Side-chain chemistry of a minibinder against ThiS

An exposed patch of β-sheet poses a mixed chemical problem: a binder must cover its valine, alanine and isoleucine side chains while accommodating the polar and charged groups around them. Here the patch belongs to the thiamine biosynthesis protein ThiS from Bacteroidales, and the binder is a helical protein of 80 residues.

Target sequence: MKVFLNHQEICVGSRVTLRDLLAGRSMTGDGTSVAVNNRIVDKEEWRETFLANGDKVTVIKSVGIK

Starting binder sequence: MSKEERARRAIREFAERLRREKAKSERQIRFLEGMLFYALETGQVREMRDIIFDALDSFGFAGAREPLRRALEVLEEANQ

Backbone model:
Amino acid sequence: MKVFLNHQEICVGSRVTLRDLLAGRSMTGDGTSVAVNNRIVDKEEWRETFLANGDKVTVIKSVGIK
Amino acid sequence: MSKEERARRAIREFAERLRREKAKSERQIRFLEGMLFYALETGQVREMRDIIFDALDSFGFAGAREPLRRALEVLEEANQ
């Protein structure tokens, strides 16, 4: 199936969770925030959030300079 | 339950609803701020422009499109 990651269309397998998508791109670290179809998804729910064809995934990392 | 008791409960339930919406709004504002900082730091301001506007609208902040447009102009100049 196809999903959108930020501004790029990507192909993913069936029954893929948000956690699977993020892990494949090394974006599961601290400071990562994500929304699916503009609904913010807490890290505790990533493993139970299944992606559907055409889902819009927005992923950002904390970029604050401390 | 008296009419007065029902009214008091309705007021409390309304106030609780507003508190939940305020907390949701704070999360959404922080996410928008994060999108802008991420786009700036990664040099993807032009690429993420439409996504950021779409999030603004979806979060219910359509009245802030002009301030966002102005901020994005400044960010785009910084990414030259």

All structures are predictions, and changes in binding are computed from them rather than measured. The binder's second helix lies across target Ile40 and Ile60, while its third meets target Asn6, His7, Asn38 and Lys56. Each variant makes replacements in the best binder so far, the baseline, and is compared with it.

The first variant changes three third-helix residues: Glu47 to Leu, Ile51 to Thr and Phe59 to Tyr. The originals touch target His7, Asn6 and His7, and Asn38 and Ile40, respectively. It ranks lower. Tyr59 hydrogen-bonds to the backbone of target Asn38, but binder Ser58 loses its bond to that residue. Leu47 and Thr51 only graze the target, so lost packing may contribute.

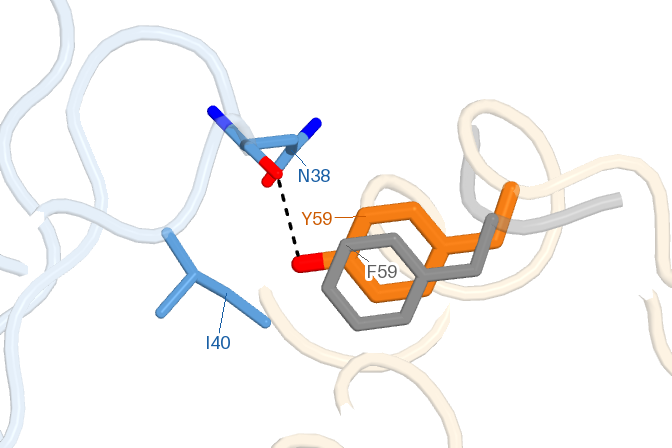
Phe59 to Tyr beside target Asn38 and Ile40, with the old side chain gray, the new one orange and target residues blue. Here and below, any dashes link polar atoms that lie close in one sampled model; the text goes by what most predictions agree on, which may be fewer bonds.

Next come Phe31 to Ala, Asp54 to His and Phe59 to Trp. From the second helix, Phe31 covers target Ser33, Val34, Ala35, Ile40, Thr58 and Ile60, while Asp54 bonds to target Asn38 and Lys56. The result ranks worse. The binder shifts, and although Trp59 hydrogen-bonds to target Asp42, Ala31 and His54 make little contact, probably sacrificing both burial and polar pairing.

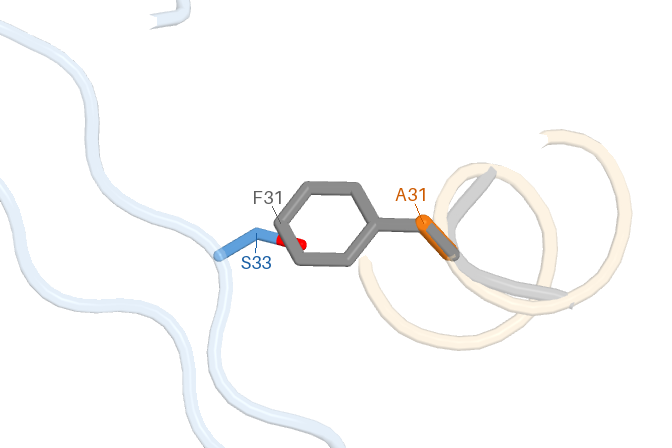
Phe31 to Ala near target Ser33, with the old binder superimposed on the new pose.

Arg27 to Leu is paired with Phe59 to Ser. Both original residues rest on target Ile40, and Arg27, in the second helix, forms a salt bridge with target Asp42. This variant ranks far lower. No reliable pose emerges, perhaps because a charge pair and an aromatic contact disappear together.

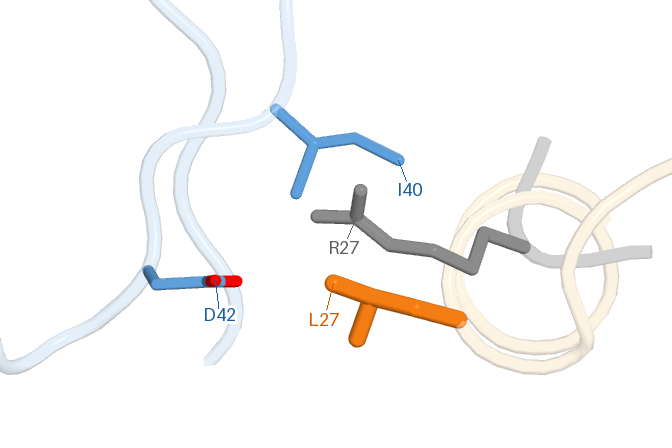
Arg27 to Leu beside target Ile40 and Asp42.

Arg27 to Gly and Phe31 to Tyr alter the partner of target Asp42 and the ring over the sheet. The pair ranks far worse, and the binder cannot be placed with confidence. Glycine may loosen the helix, and the added hydroxyl may be costly to bury.

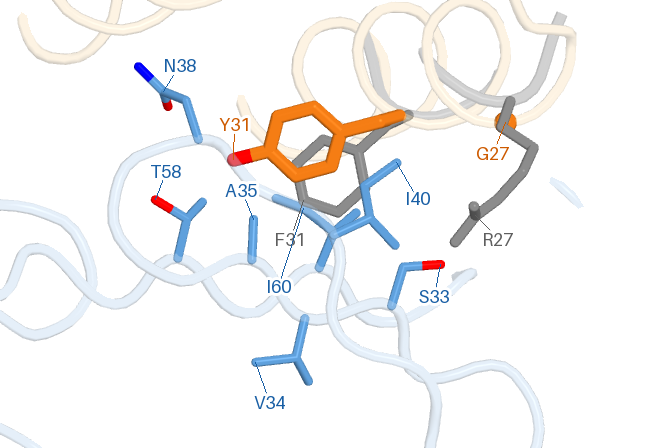
Phe31 to Tyr and Arg27 to Gly, with target residues including Val34, Ile40 and Ile60.

Another variant combines Tyr38 to Asn, Ala55 to Gly and Phe59 to Ile. Tyr38, in the second helix, lies against target Ile60 and Lys61; the other two adjoin target Asn38. It ranks lower. The new asparagine keeps only target Ile60 and Ile59 finds no steady partner, suggesting that the smaller side chains cover too little surface.

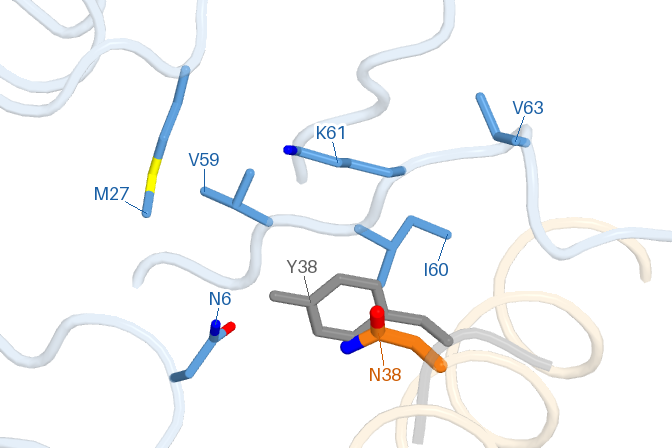
Tyr38 to Asn near target Ile60, Lys61 and Val63.

Phe31 to Leu, Met35 to Gln, Met48 to Gln and Ile51 to Val span both contact helices. The first two originals meet target Ile60, and the others lie by target His7, Met48 only loosely. The combination ranks far lower. Its pose is uncertain, though reduced hydrophobic bulk is a plausible cause.

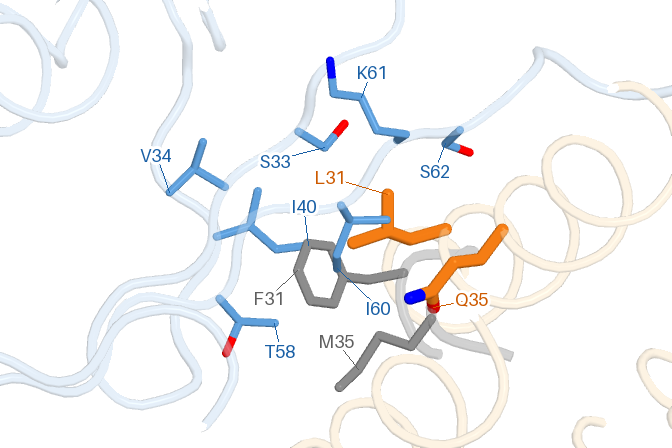
Phe31 to Leu and Met35 to Gln near target Ile40, Thr58 and Ile60.

Met35 to Ala accompanies Phe59 to Tyr, replacing one residue on target Ile60 and another on target Asn38 and Ile40. This variant ranks higher and becomes the baseline. Ala35 still reaches target Ile60, and Tyr59 again bonds to the backbone of target Asn38 as binder Ser58 loses its bond. The same tyrosine appears in the lower-ranking first variant, so the accompanying replacements evidently matter.

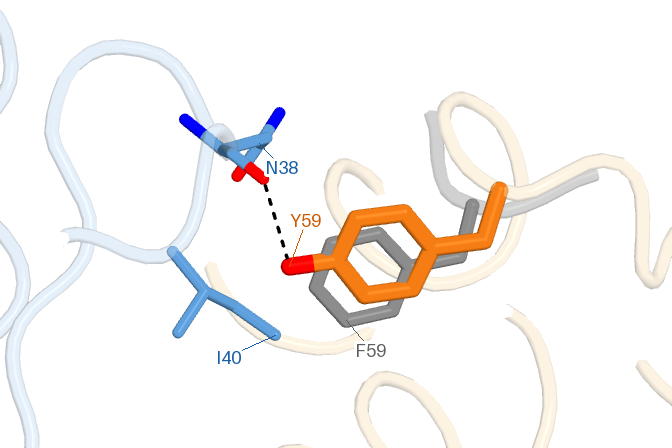
Phe59 to Tyr with target Asn38 and Ile40.

Glu4 to Arg, Phe53 to Leu, Ala55 to Leu and Gly63 to Ala follow. Of the originals, only Ala55 in the third helix reaches the target, brushing its Asn38. The set ranks better, and all four are carried forward. Leu55 now presses against target Asn38 and binder Ser58 regains its hydrogen bond there. A snugger fit may explain the gain, although no replacement is isolated.

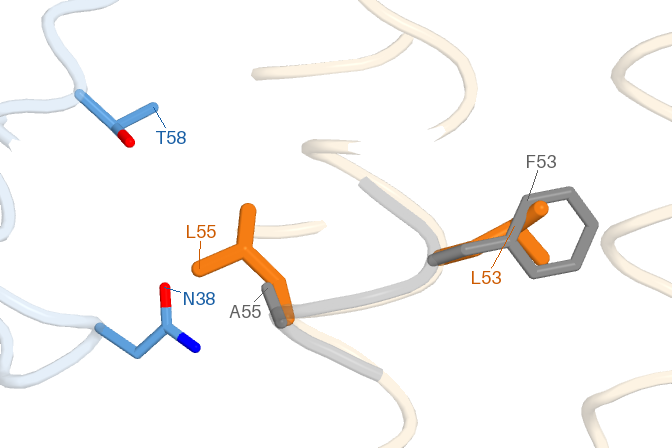
Ala55 to Leu and Phe53 to Leu, with target Asn38 and Thr58.

The next variant takes Glu41 to Gln, Glu47 to Asn and Tyr59 to Leu. Glu41 has no steady contact in this baseline, Glu47 meets target His7, and Tyr59 bonds to target Asn38. It ranks far worse. Gln41 reaches target Val63, but Asn47 and Leu59 make only glancing contacts, and these losses, including the backbone hydrogen bond, probably dominate.

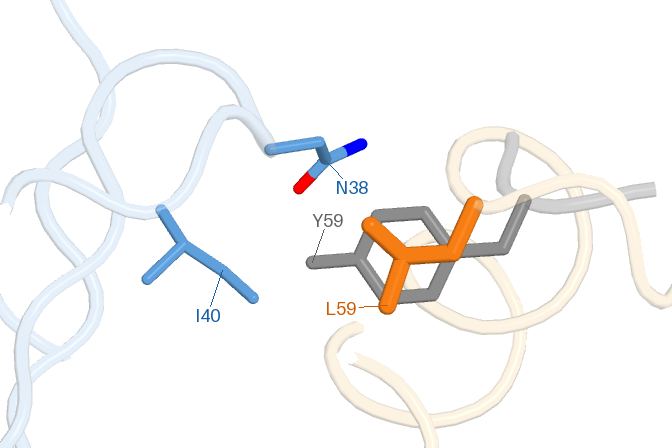
Tyr59 to Leu beside target Asn38 and Ile40.

Arg27 to Glu, Tyr38 to Phe, Glu47 to Asp and Leu55 to Tyr change partners of target Asp42, Ile60, His7 and Asn38, respectively. Together they rank far lower. Phe38 and Tyr55 preserve their packing, but Glu27 puts negative charge beside target Asp42. Repulsion likely contributes, alongside the fainter contact of Asp47 and the lost hydrogen bond of binder Ser58.

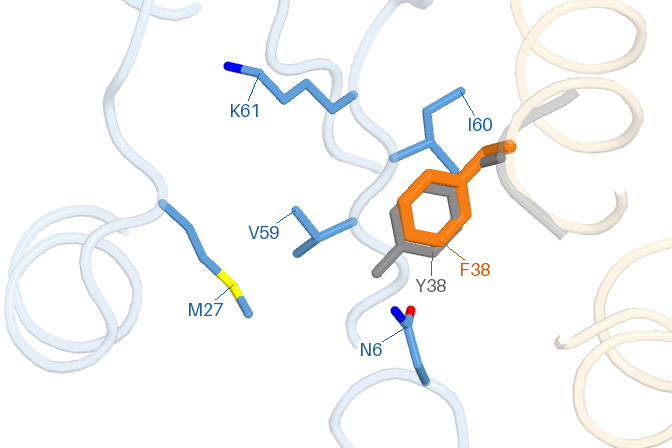
Tyr38 to Phe near target Val59, Ile60 and Lys61.

Lys24 to Glu and Ser25 to Lys, in a loop, join Asn79 to Leu in the fourth helix. None of the originals has a steady target contact. The variant ranks far higher and becomes the baseline. The new residues also stay off the target, while binder Glu41 settles against target Val63. The contacts do not account for so large a gain.

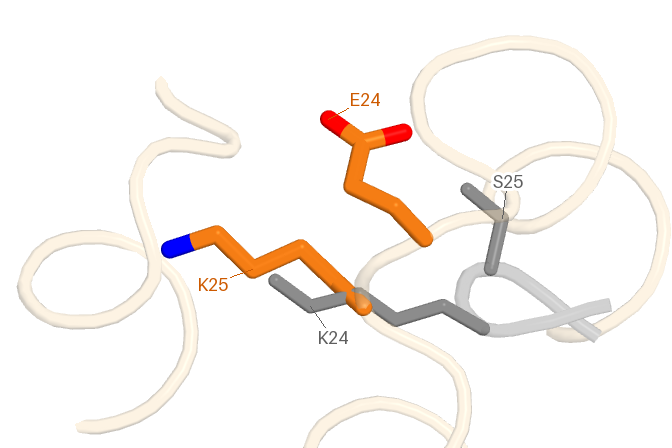
Lys24 to Glu and Ser25 to Lys, with the old binder overlaid on the new pose and no target residue close enough to draw.

Gln28 to Leu, Tyr38 to Trp and Tyr59 to Asp replace a residue skimming target Ile40 and the rings on target Ile60 and Asn38. This design ranks far worse, with no dependable pose. Tryptophan may crowd the sheet, or aspartate may be too short and charged for its site.

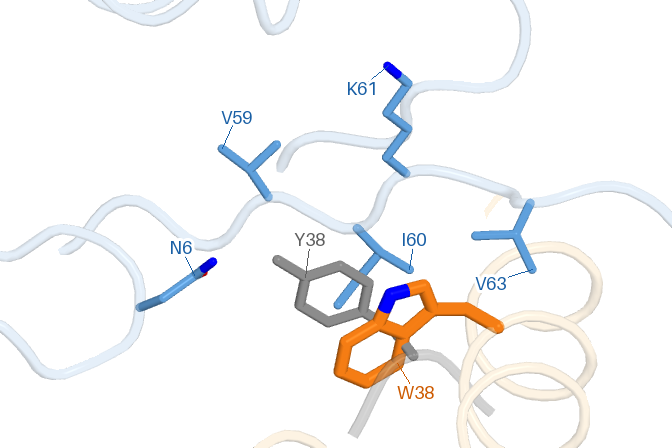
Tyr38 to Trp near target Ile60, Lys61 and Val63.

Arg17 to Glu, Met48 to Trp and Asp50 to Glu come together. Only Met48, in the third helix, touches the target, lightly, at Asn6 and Ile60. The ranking is about the same, and the baseline stays. Trp48 lies against target Asn6, Thr58 and Ile60, but binder Ala35 loses target Ile60, possibly an even exchange.

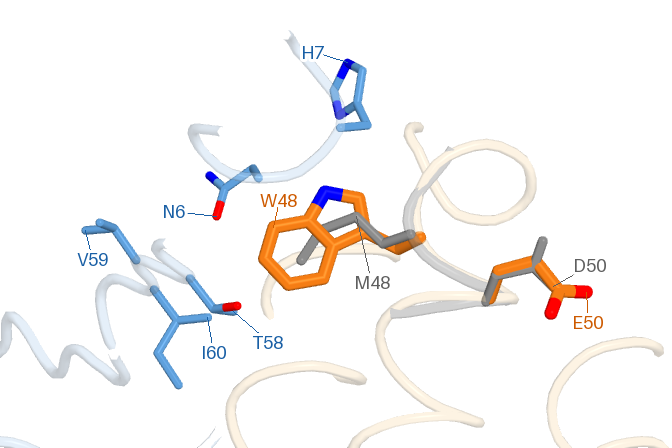
Met48 to Trp and Asp50 to Glu, with target Asn6, Thr58 and Ile60.

Met48 to Trp recurs at that lightly touching position, now with Glu73 to Asp, off the interface in the fourth helix. The variant ranks roughly level and is not kept. The same exchange of contacts appears, suggesting that the larger ring brings no net benefit.

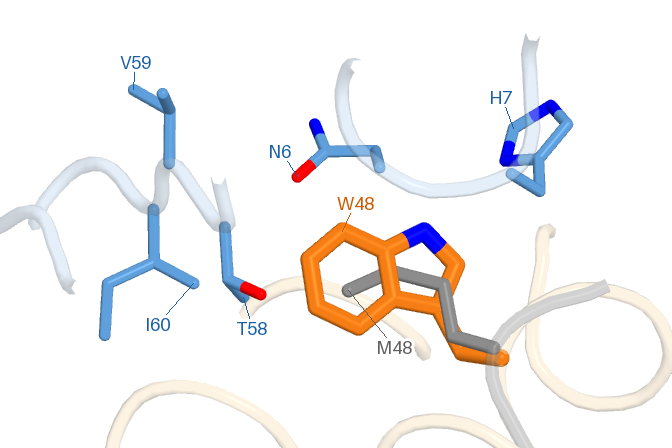
Met48 to Trp beside target Asn6, Thr58 and Ile60.

Met48 to Trp is then joined by Phe37 to Ala, which replaces a second-helix ring resting on target Ile65. This pair ranks lower. Trp48 behaves as before, and Ala37 still meets target Ile65. Since both earlier Trp48 variants rank level, the missing phenyl ring is the likelier cause.

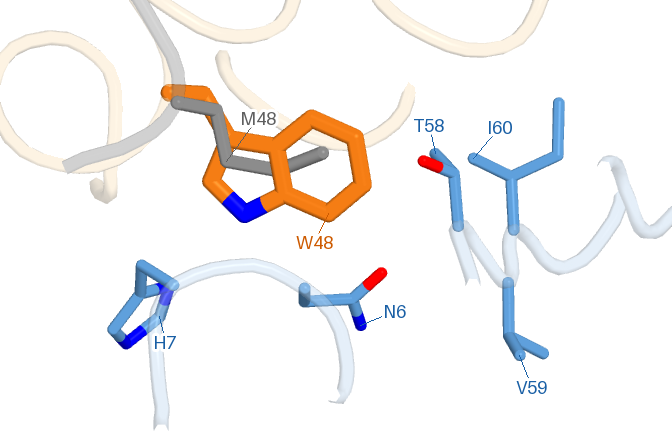
Met48 to Trp among target Asn6, His7, Thr58 and Ile60.

Arg27 to Lys, Gln28 to Asn and Glu47 to Phe alter the bridge to target Asp42, a faint contact with target Ile40 and the packing on target His7. The result ranks far lower. Lys27 keeps the bridge, Asn28 remains marginal and Phe47 moves to target Asn6. Leaving target His7 may matter, but the contacts explain the size of the drop poorly.

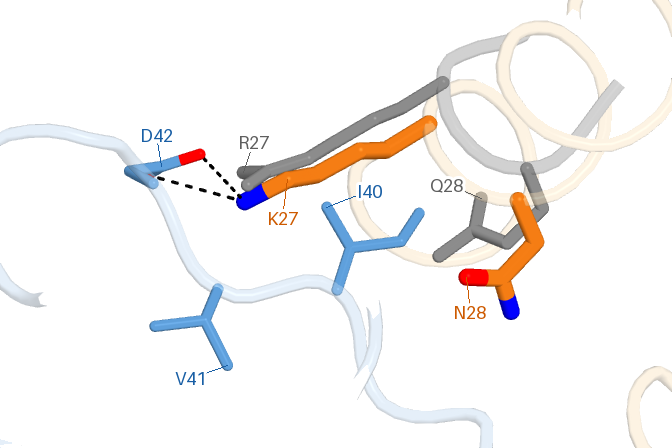
Arg27 to Lys and Gln28 to Asn beside target Ile40, Val41 and Asp42.

Arg8 to Pro and Gln44 to Phe, at residues grazing target Ile65 and His7, accompany Asp54 to Asn, at the partner of target Asn38 and Lys56. The variant ranks far worse. Asn54 hydrogen-bonds to both but forms no salt bridge, Pro8 and Phe44 lack steady contacts, and binder Glu47 leaves target His7. The lost charge pair and a proline within the first helix could both contribute.

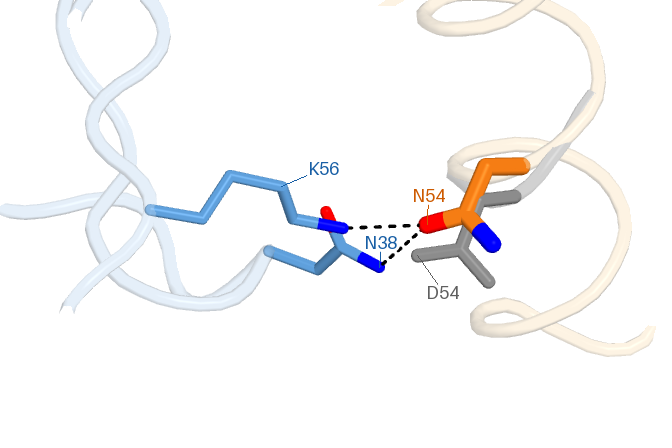
Asp54 to Asn with target Asn38 and Lys56.

The best design overall ranks far higher than the start and has a confidently predicted interface. It carries Glu4 to Arg, Lys24 to Glu, Ser25 to Lys, Met35 to Ala, Phe53 to Leu, Ala55 to Leu, Phe59 to Tyr, Gly63 to Ala and Asn79 to Leu.

Final binder sequence: MSKRERARRAIREFAERLRREKAEKERQIRFLEGALFYALETGQVREMRDIILDLLDSYGFAAAREPLRRALEVLEEALQ

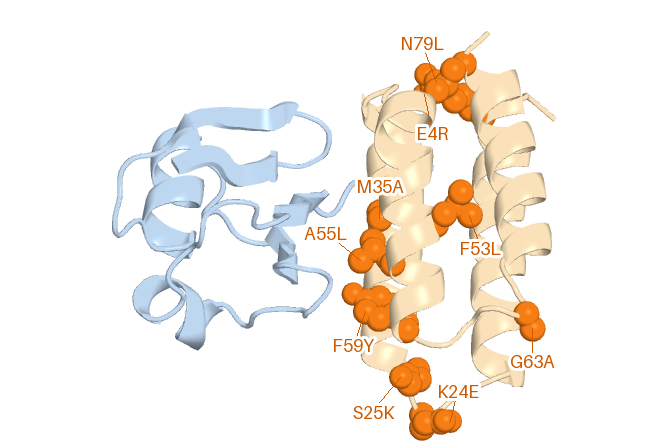
The final complex, with the target pale blue, the binder pale orange and side chains that differ from the start as orange spheres.

The predictions favor a second helix that covers the target's hydrophobic surface, with binder Phe31 across the sheet, Ala35 and Tyr38 on target Ile60, and Phe37 on target Ile65. Around it they favor complementary charges, binder Arg27 for target Asp42 and binder Asp54 for target Lys56, with binder Glu47 and Ile51 against target His7. Target Asn38 is best served by aliphatic packing from binder Leu55 and hydrogen bonds from binder Asp54, Ser58 and Tyr59.

Because replacements come in groups, warnings about single positions remain inferences. The predictions disfavor shrinking the binder's interface aromatics, placing an acid at its position 27, neutralizing its Asp54, or putting glycine or proline into its helices. Extra bulk at binder position 48 brings no predicted gain, whereas positions away from the interface can matter greatly.